A minibinder for a formate C-acetyltransferase-activating enzyme

The target is a [formate-C-acetyltransferase]-activating enzyme from Methanosarcinales, or possibly one domain of it. The site lies mainly near its N-terminus, where a strand leads through a loop into a helix. The binder, 81 residues long, meets it with helices, a long loop and a short strand. All structures and effects described here are computed, and none is measured.

Target sequence: MSVNTPVVWNSNMYHSKEIAEILEGVVDVYLGDFKYGNDKCALEYSQVKNYMEVVQPNFEFAYKTAEILLLHLVLPGHLDCCTRPITEWVAGNIPQIRFNLMFQYRPCYRAMEYPDLGRQLTLEEETDAIDIVRGVGIEDLLI

Starting binder: MNLSREEAIEFLLELQELARRVAEEVRGMSPEEREAVYRRGHEEEIRILARRLGRDPSEISDVFEGGFPHSQPFGELIFLR

In silico complex, binder last:
């Protein structure tokens, strides 16, 4: 391992405090997914419990110790329950990260089982998502 | 925790390899079929943490609290040039 090689941690940020402490000694940049704005969506779509209570502290810890590129994939029909809460939380708690708002959602095998996830985003949803993120004053937005 | 950077990297690579093996094992399975594989993977993760940290497994934080999500692989270290 080269001592001078920058290290990136690419993950869903859903990890224990023990893992967070190990990462602190290593990671220069976190590429972290923040997928859901609430525990209900996270449980329904990814079958994880206590999602916000795990991921939010992990982003806060990363914010104090490294650089963050936060990745948020916009889901159809989920602007108010996911995109908005995520962006508002970021603006209020970790405002100086780079926020990558992504629109390339493509329905997969199980997505057809959910009312909204069986389709691609509409142009209106993409525009509305951009307006949400810009409206909270996130300074470093990557689209 | 008093791990050196090199020890921490080796530790994370061990966890990453576990995640890779779990991801490969569940390839082609339905979400319902994957649950037992993910549960065993999480239990192994806790054992690795316990061993590396010199703790009893019951002392390791279990964010899933005995259940198991159909979660993605743990994470990936990327070494930039």
């Amino acid at each position: 391992m080269s001592v001078n090689t920058p290290v990136v941690w690419n993950s869903n940020m859903y990890h224990s405090k023990e893992i967070a402490e190990i990462l602190e000694g290593v990671v220069d940049v976190y590429l972290g997914d923040f997928k859901y704005g609430n525990d209900k969506c996270a449980l329904e779509y990814s079958q994880v419990k206590n999602y916000m209570e795990v991921v939010q502290p992990n982003f806060e810890f990363a914010y104090k110790t490294a650089e963050i590129l936060l990745l948020h994939l916009v889901l159809p029909g989920h602007l108010d329950c996911c995109t908005r809460p995520i962006t508002e939380w970021v603006a209020g708690n970790i405002p100086q990260i780079r926020f990558n708002l992504m629109f390339q959602y493509r329905p997969c095998y199980r997505a057809m089982e959910y009312p909204d996830l069986g389709r691609q985003l509409t142009l209106e949803e993409e525009t509305d998502a951009i307006d949400i993120v810009r409206g909270v004053g996130i300074e470093d937005l990557l689209i | 925790m008093n791990l050196s950077r090199e020890e921490a990297i080796e530790f994370l690579l061990e966890l990453q390899e576990l995640a890779r093996r779990v991801a490969e094992e569940v390839r082609g399975m339905s979400p319902e079929e994957r649950e037992a594989v993910y549960r065993r993977g999480h239990e192994e993760e806790i054992r690795i943490l316990a061993r590396r940290l010199g703790r009893d497994p019951s002392e390791i934080s279990d964010v899933f609290e005995g259940g198991f999500p159909h979660s993605q692989p743990f994470g990936e270290l990327i070494f930039l040039r």

Each candidate is made from, and compared with, the best design so far, called the template. This is initially the starting binder, and changes carry forward only when a candidate replaces it.

The first candidate, L77Y/I78F, is a poorer predicted binder. Both changes lie in the binder's strand. Y77 still rests on target W9, while F78 keeps the backbone hydrogen bond to target V8 and adds packing against V8 and N10. The pose shifts, however, suggesting that the rings are not easily accommodated together.

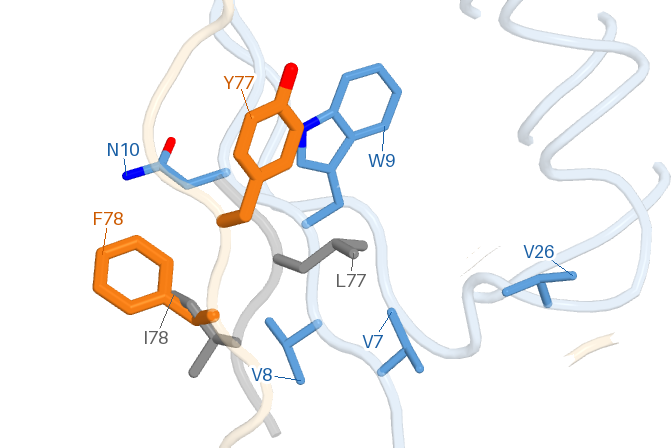
L77Y/I78F near target V8, W9 and N10, with old side chains gray, new ones orange and target residues blue. Dashes in these pictures mark polar contacts in a single prediction; the description keeps to bonds found in a majority of the models.

I60M/L80R leaves predicted binding about the same. In the binder's loop, M60 only grazes target E18, against which isoleucine packed. Near the C-terminus, R80 gives up leucine's packing on target P6 and V8 and its backbone bond to P6. These contacts seem dispensable, or are offset by new ones from the binder's first helix.

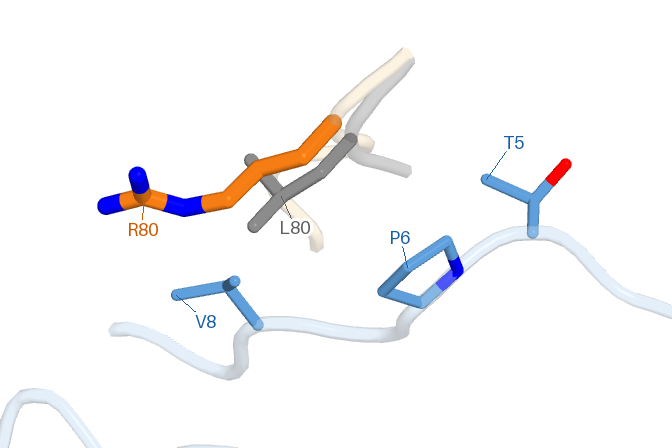
L80R near target T5, P6 and V8.

S61K/G75F is predicted to destabilize the complex. The binder's small loop residue S61 hydrogen-bonds to target E18 and lies against K17; lysine retains only a backbone bond and may be unwelcome near another lysine. In the strand, F75 reaches target W9 and S11, but binder F74 loses W9, so the added ring may merely displace its neighbor.

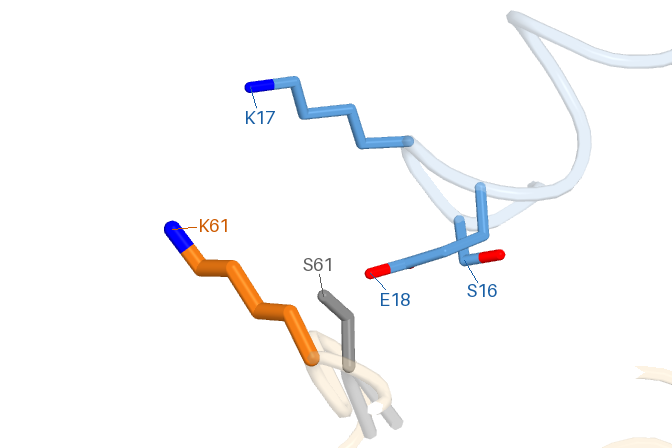
S61K near target S16, K17 and E18.

R5V/R55N underperforms in silico. R5, in the binder's first helix, forms a salt bridge with target D28 and a hydrogen bond to the V26 backbone, while R55, in a loop, pairs with target E18. The shorter, neutral replacements preserve none of this, plausibly weakening the fit to an acidic surface.

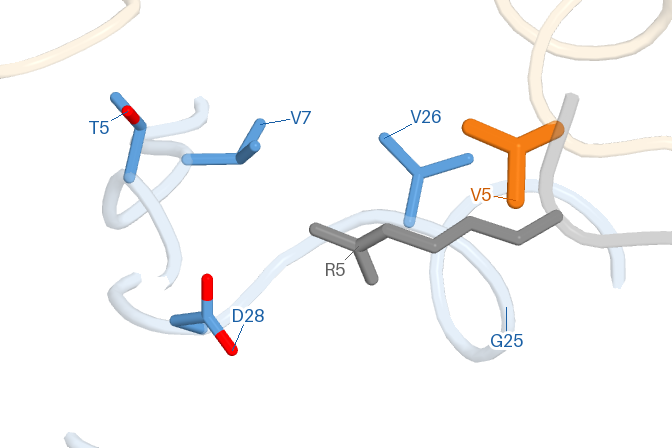
R5V near target G25, V26 and D28.

F74M/F79W brings a predicted loss. At the end of the binder's long loop, M74 keeps target I19 and gains H15 and backbone bonds to S11 and N12, but leaves W9. In the strand, the larger W79 trades target V7 for P6, and binder L80 loses its backbone bond. The new bonds apparently fail to offset this rearrangement.

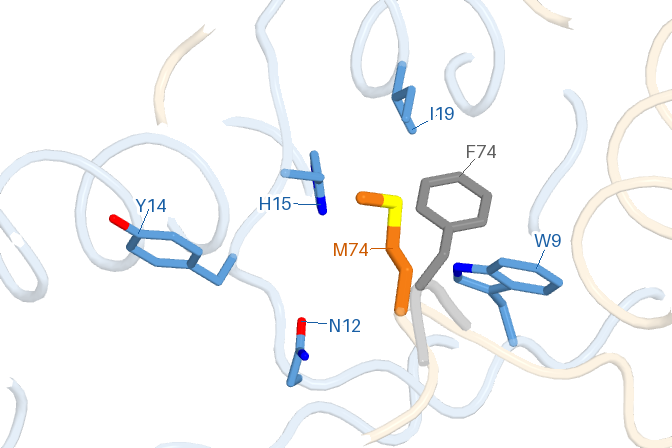
F74M near target W9, N12, H15 and I19.

With V63E/G75Q, the design is a poorer predicted binder. The binder's loop residue V63 nestles against target Y14, S16 and V54, whereas glutamate finds no lasting contact, perhaps because its charge favors water over this partly nonpolar patch. Q75 packs against target W9 and S11, and binder F74 again loses W9.

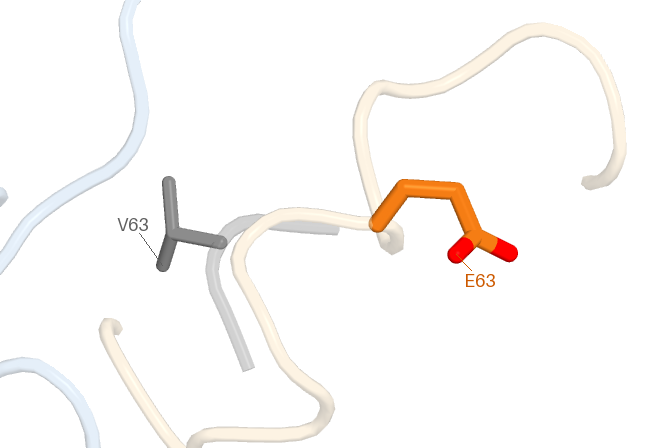
V63E, with the old binder laid onto the new pose and no target residue close enough to be drawn.

R5E/I60K produces a large predicted loss. Binder E5 forfeits arginine's bonds and puts negative charge on the helix facing target D28, which may repel it. K60 makes no stable contact, although lysine could in principle pair with target E18, and binder L53 also loses its packing there. Charge complementarity evidently needs suitable geometry.

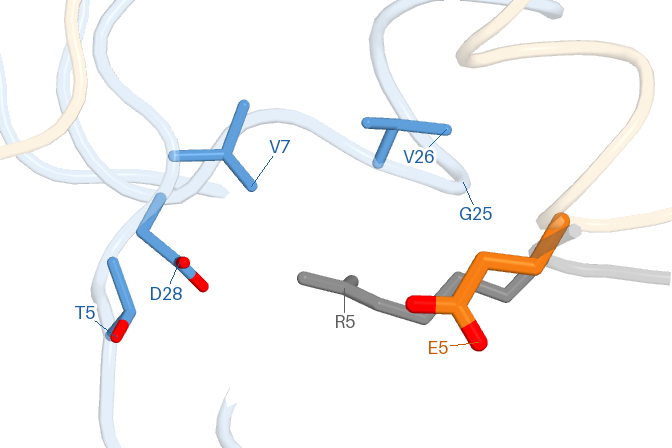
R5E near target V26 and D28.

L53E/L77F is predicted to destabilize the complex. L53, in the binder's second helix, lies against target E18; glutamate scarcely reaches it and brings a like charge. F77 adds target V7 to its contact with W9, but binder L80 loses its backbone bond to P6. Either repulsion or a disturbed strand could be responsible.

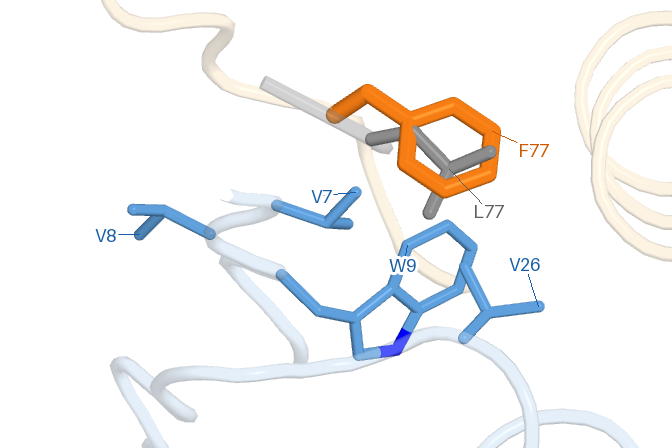
L77F near target V7, V8 and W9.

P73I/F74Y makes no appreciable predicted difference. In the binder's loop, the light touch of position 73 moves from target N12 to I19. Y74 gives up phenylalanine's packing on target W9 and I19 and only skims N10, S11 and N12. The contacts do not explain why this is tolerated.

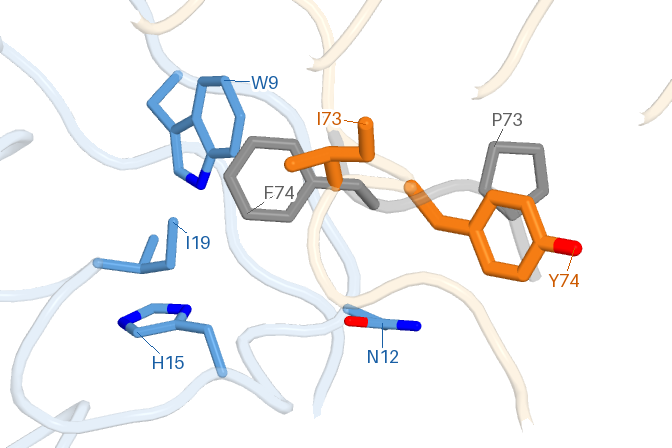
P73I/F74Y near target W9, N12 and I19.

F68L/L77E underperforms the template in silico. Loop residue L68 packs against target V48, where phenylalanine only brushed Q47. The pose shifts, with binder E77 leaving target W9 for Y109 and R110, and binder L12 losing I22 and V26. A charge in place of the strand's leucine may make the original hydrophobic fit less favorable.

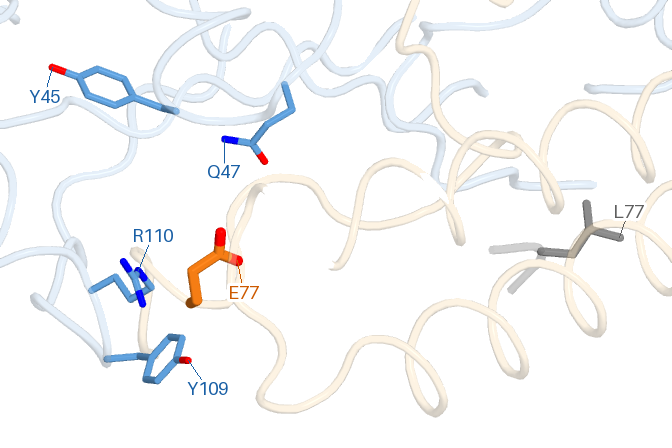
L77E near target Y109 and R110, with the old binder laid onto the new pose.

F74Y/F79I is a poorer predicted binder. Binder Y74 again makes only glancing contacts, while I79 keeps target M1 and T5 but loses V7. Since F74Y is tolerated alongside P73I, suspicion falls on position 79, where isoleucine may be too short, though the different pairings leave this uncertain.

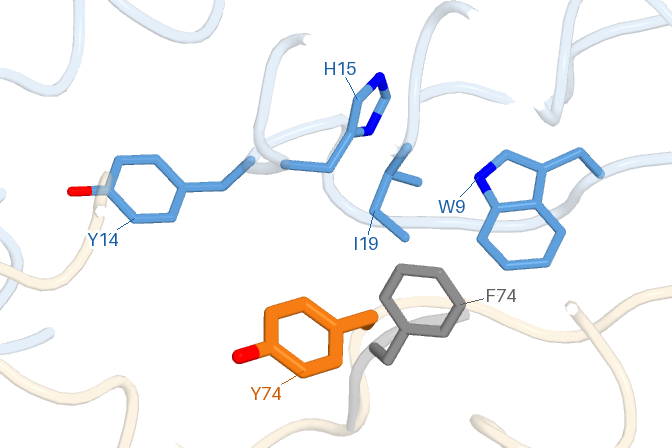
F74Y near target W9, Y14 and I19.

F64G/G67A yields a predicted gain and becomes the template. Removing the ring at binder position 64 sacrifices most of its contact with target Y14, but A67, Q72 and P73 in the same loop now form backbone hydrogen bonds with target N12, and H70 packs against V48. The loop appears to settle more closely, though neither change can be credited alone. The gain comes despite loss of binder R5's salt bridge.

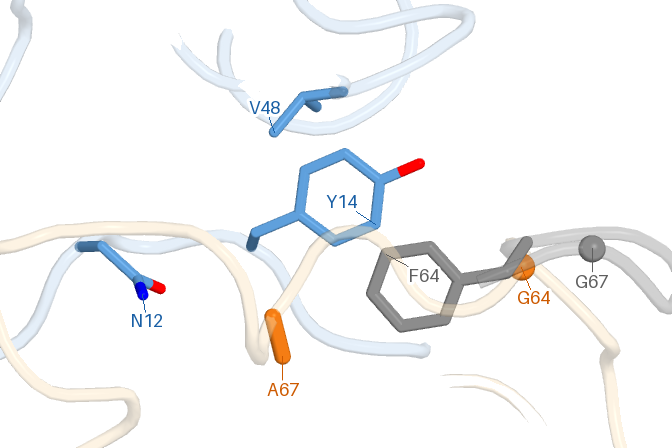
F64G/G67A near target N12, Y14 and V48.

F11V/H70Q outperforms that template by a wide margin in silico and replaces it. In the binder's first helix, valine largely withdraws from target I22. In the loop, Q70 retains histidine's contacts with target N12 and V48 but drops Y51, and A67 gains packing on Y14. Slimmer side chains may ease the fit, although the contacts hardly account for so large an effect.

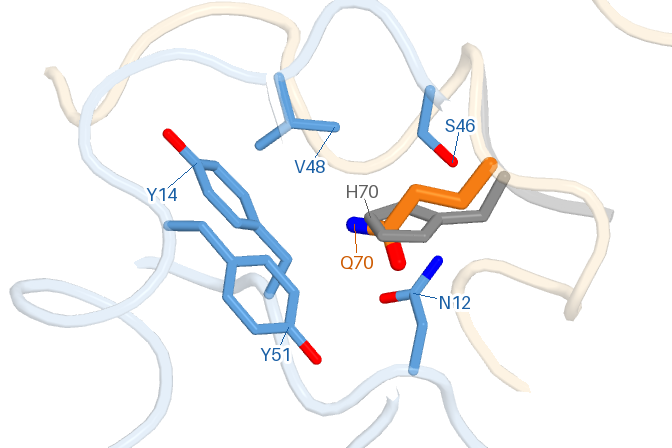
H70Q near target N12, V48 and Y51.

G75Q/E76V is predicted to destabilize the complex. Q75 stays at the fringe of the interface, and V76 packs against target W9 but loses the strand's backbone bond to N10. Binder P73 also loses its bonds to target N12. The junction of loop and strand may depend on the small size and flexibility of glycine, though its role is not isolated.

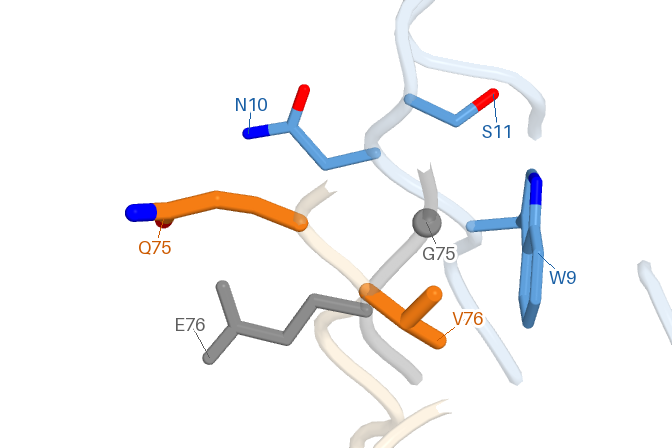
G75Q/E76V near target W9, N10 and S11.

Y38R/V63Y gives a predicted loss. R38, in the binder's second helix, merely grazes target Q47, at a position that had no stable contact. Y63 keeps target V54 but loses Y14 and S16, and binder A67 detaches from N12 and Y14. Tyrosine is probably too bulky for the space valine fills.

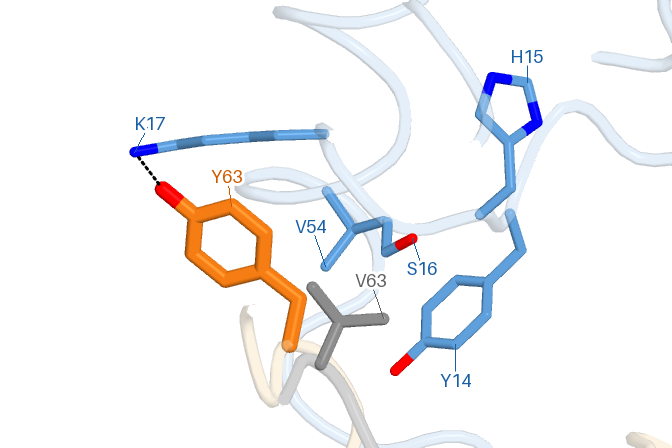
V63Y near target Y14, S16 and V54.

P31I/Q72A is neutral in silico, and the template stays. I31 adds packing between the binder's second helix and target R110, without evident benefit. Loop residue A72 preserves glutamine's backbone bond to target N12 and its packing on N12 and D33, suggesting that the long side chain is unnecessary.

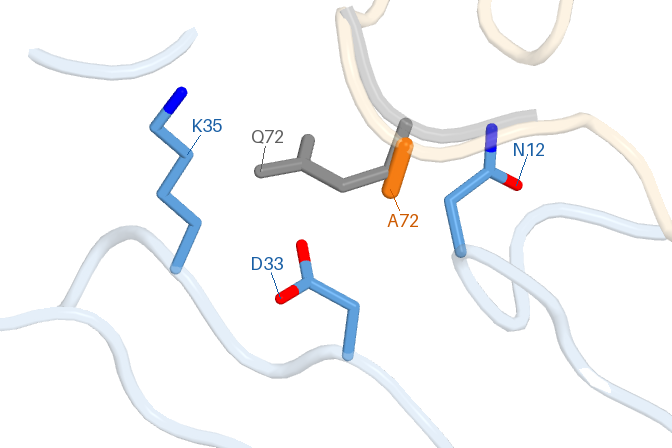
Q72A near target N12, D33 and K35.

G64W/F74L is a much poorer predicted binder. W64 packs against target Y14 and V48, yet binder A67 loses N12 and Y14, and V63 loses V54. L74 still covers target W9 and I19 but lacks the backbone bond to S11. A ring at 64 plausibly pries the loop away, consistent with the earlier gain when phenylalanine gave way to glycine.

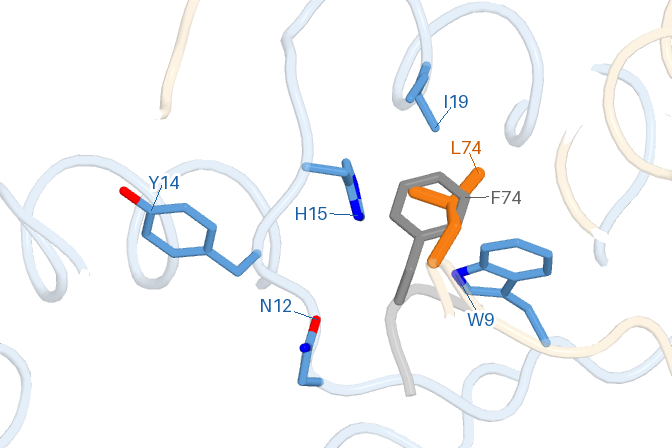
F74L near target W9, N12 and I19.

M1R/E76R leaves predicted stability essentially unchanged and is not kept. The binder's N-terminal residue loses its packing on target E21 and I22, at no apparent cost. R76 maintains the backbone bond to target N10 despite the charge reversal, as expected of a contact made through the main chain.

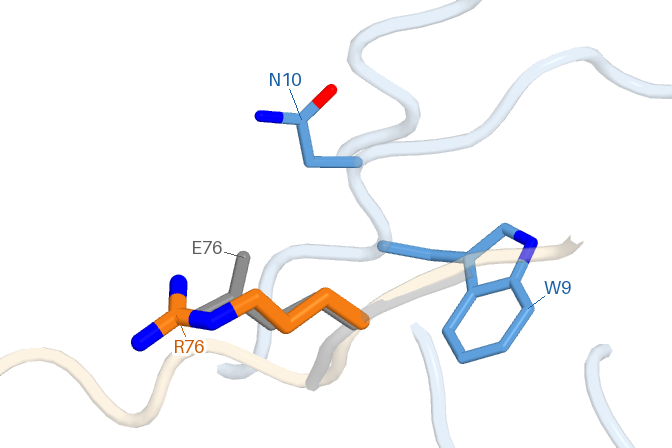
E76R near target W9 and N10.

Q70H/F74W underperforms in silico. Restoring histidine to the binder's loop recovers contact with target Y51, and W74 keeps W9 and I19 while trading a backbone bond to S11 for one to N12. However, binder Q72 and P73 each lose a bond to target N12, and A67 loses Y14. Either enlarged ring system or restored histidine could be unsettling the loop.

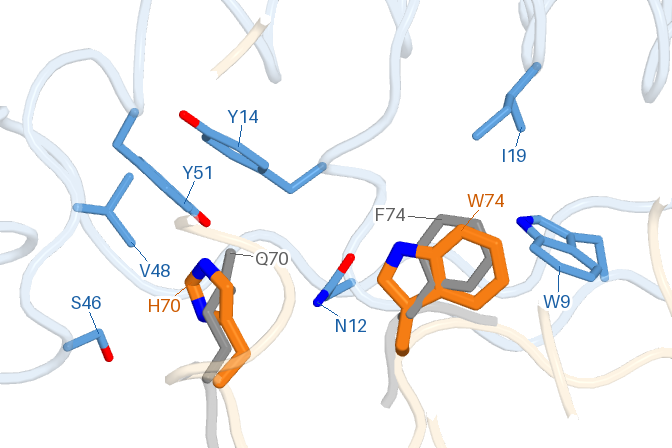
Q70H/F74W near target W9, I19, V48 and Y51.

The best design therefore carries F11V/F64G/G67A/H70Q. It is a far better predicted binder than the start, and its interface is modelled with confidence.

Final binder: MNLSREEAIEVLLELQELARRVAEEVRGMSPEEREAVYRRGHEEEIRILARRLGRDPSEISDVGEGAFPQSQPFGELIFLR

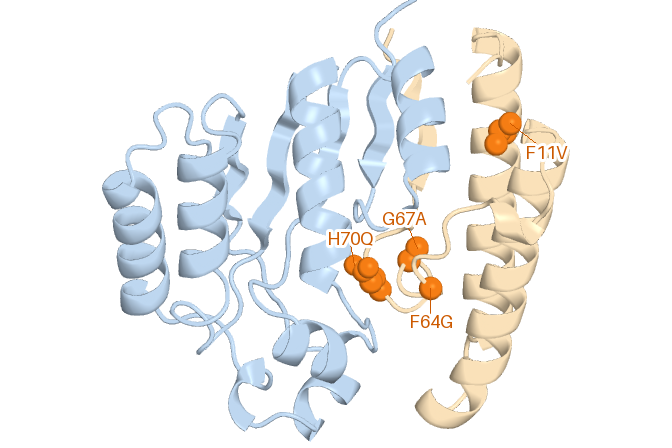
The final complex, with the target pale blue, the binder pale orange and side chains that differ from the start as orange spheres.

The predictions favor a binder whose residues 76, 78 and 80 pair through their backbones with target N10, V8 and P6. Nonpolar side chains cover the adjoining surface: binder L77 on target W9, F79 on V7, F74 on W9 and I19, and L12 on W9, I22, L23 and V26. Around target E18, they favor binder L53 and I60 for packing and S61 for hydrogen bonding, with R55 supplying an opposite charge.

They also favor a loop that lies close to target N12 and Y14, with compact valine at binder position 63, glycine at 64 and 75, alanine at 67, and glutamine at 70 together with valine at 11. Bulk at 63, 64 or 75, aromatic rings at 77, and acidic residues at 5, 53, 63 or 77 all accompany predicted losses. Because the changes come in pairs, these individual preferences remain inferences, but added side-chain contact repeatedly fails to pay when the loop loses its backbone hydrogen bonds.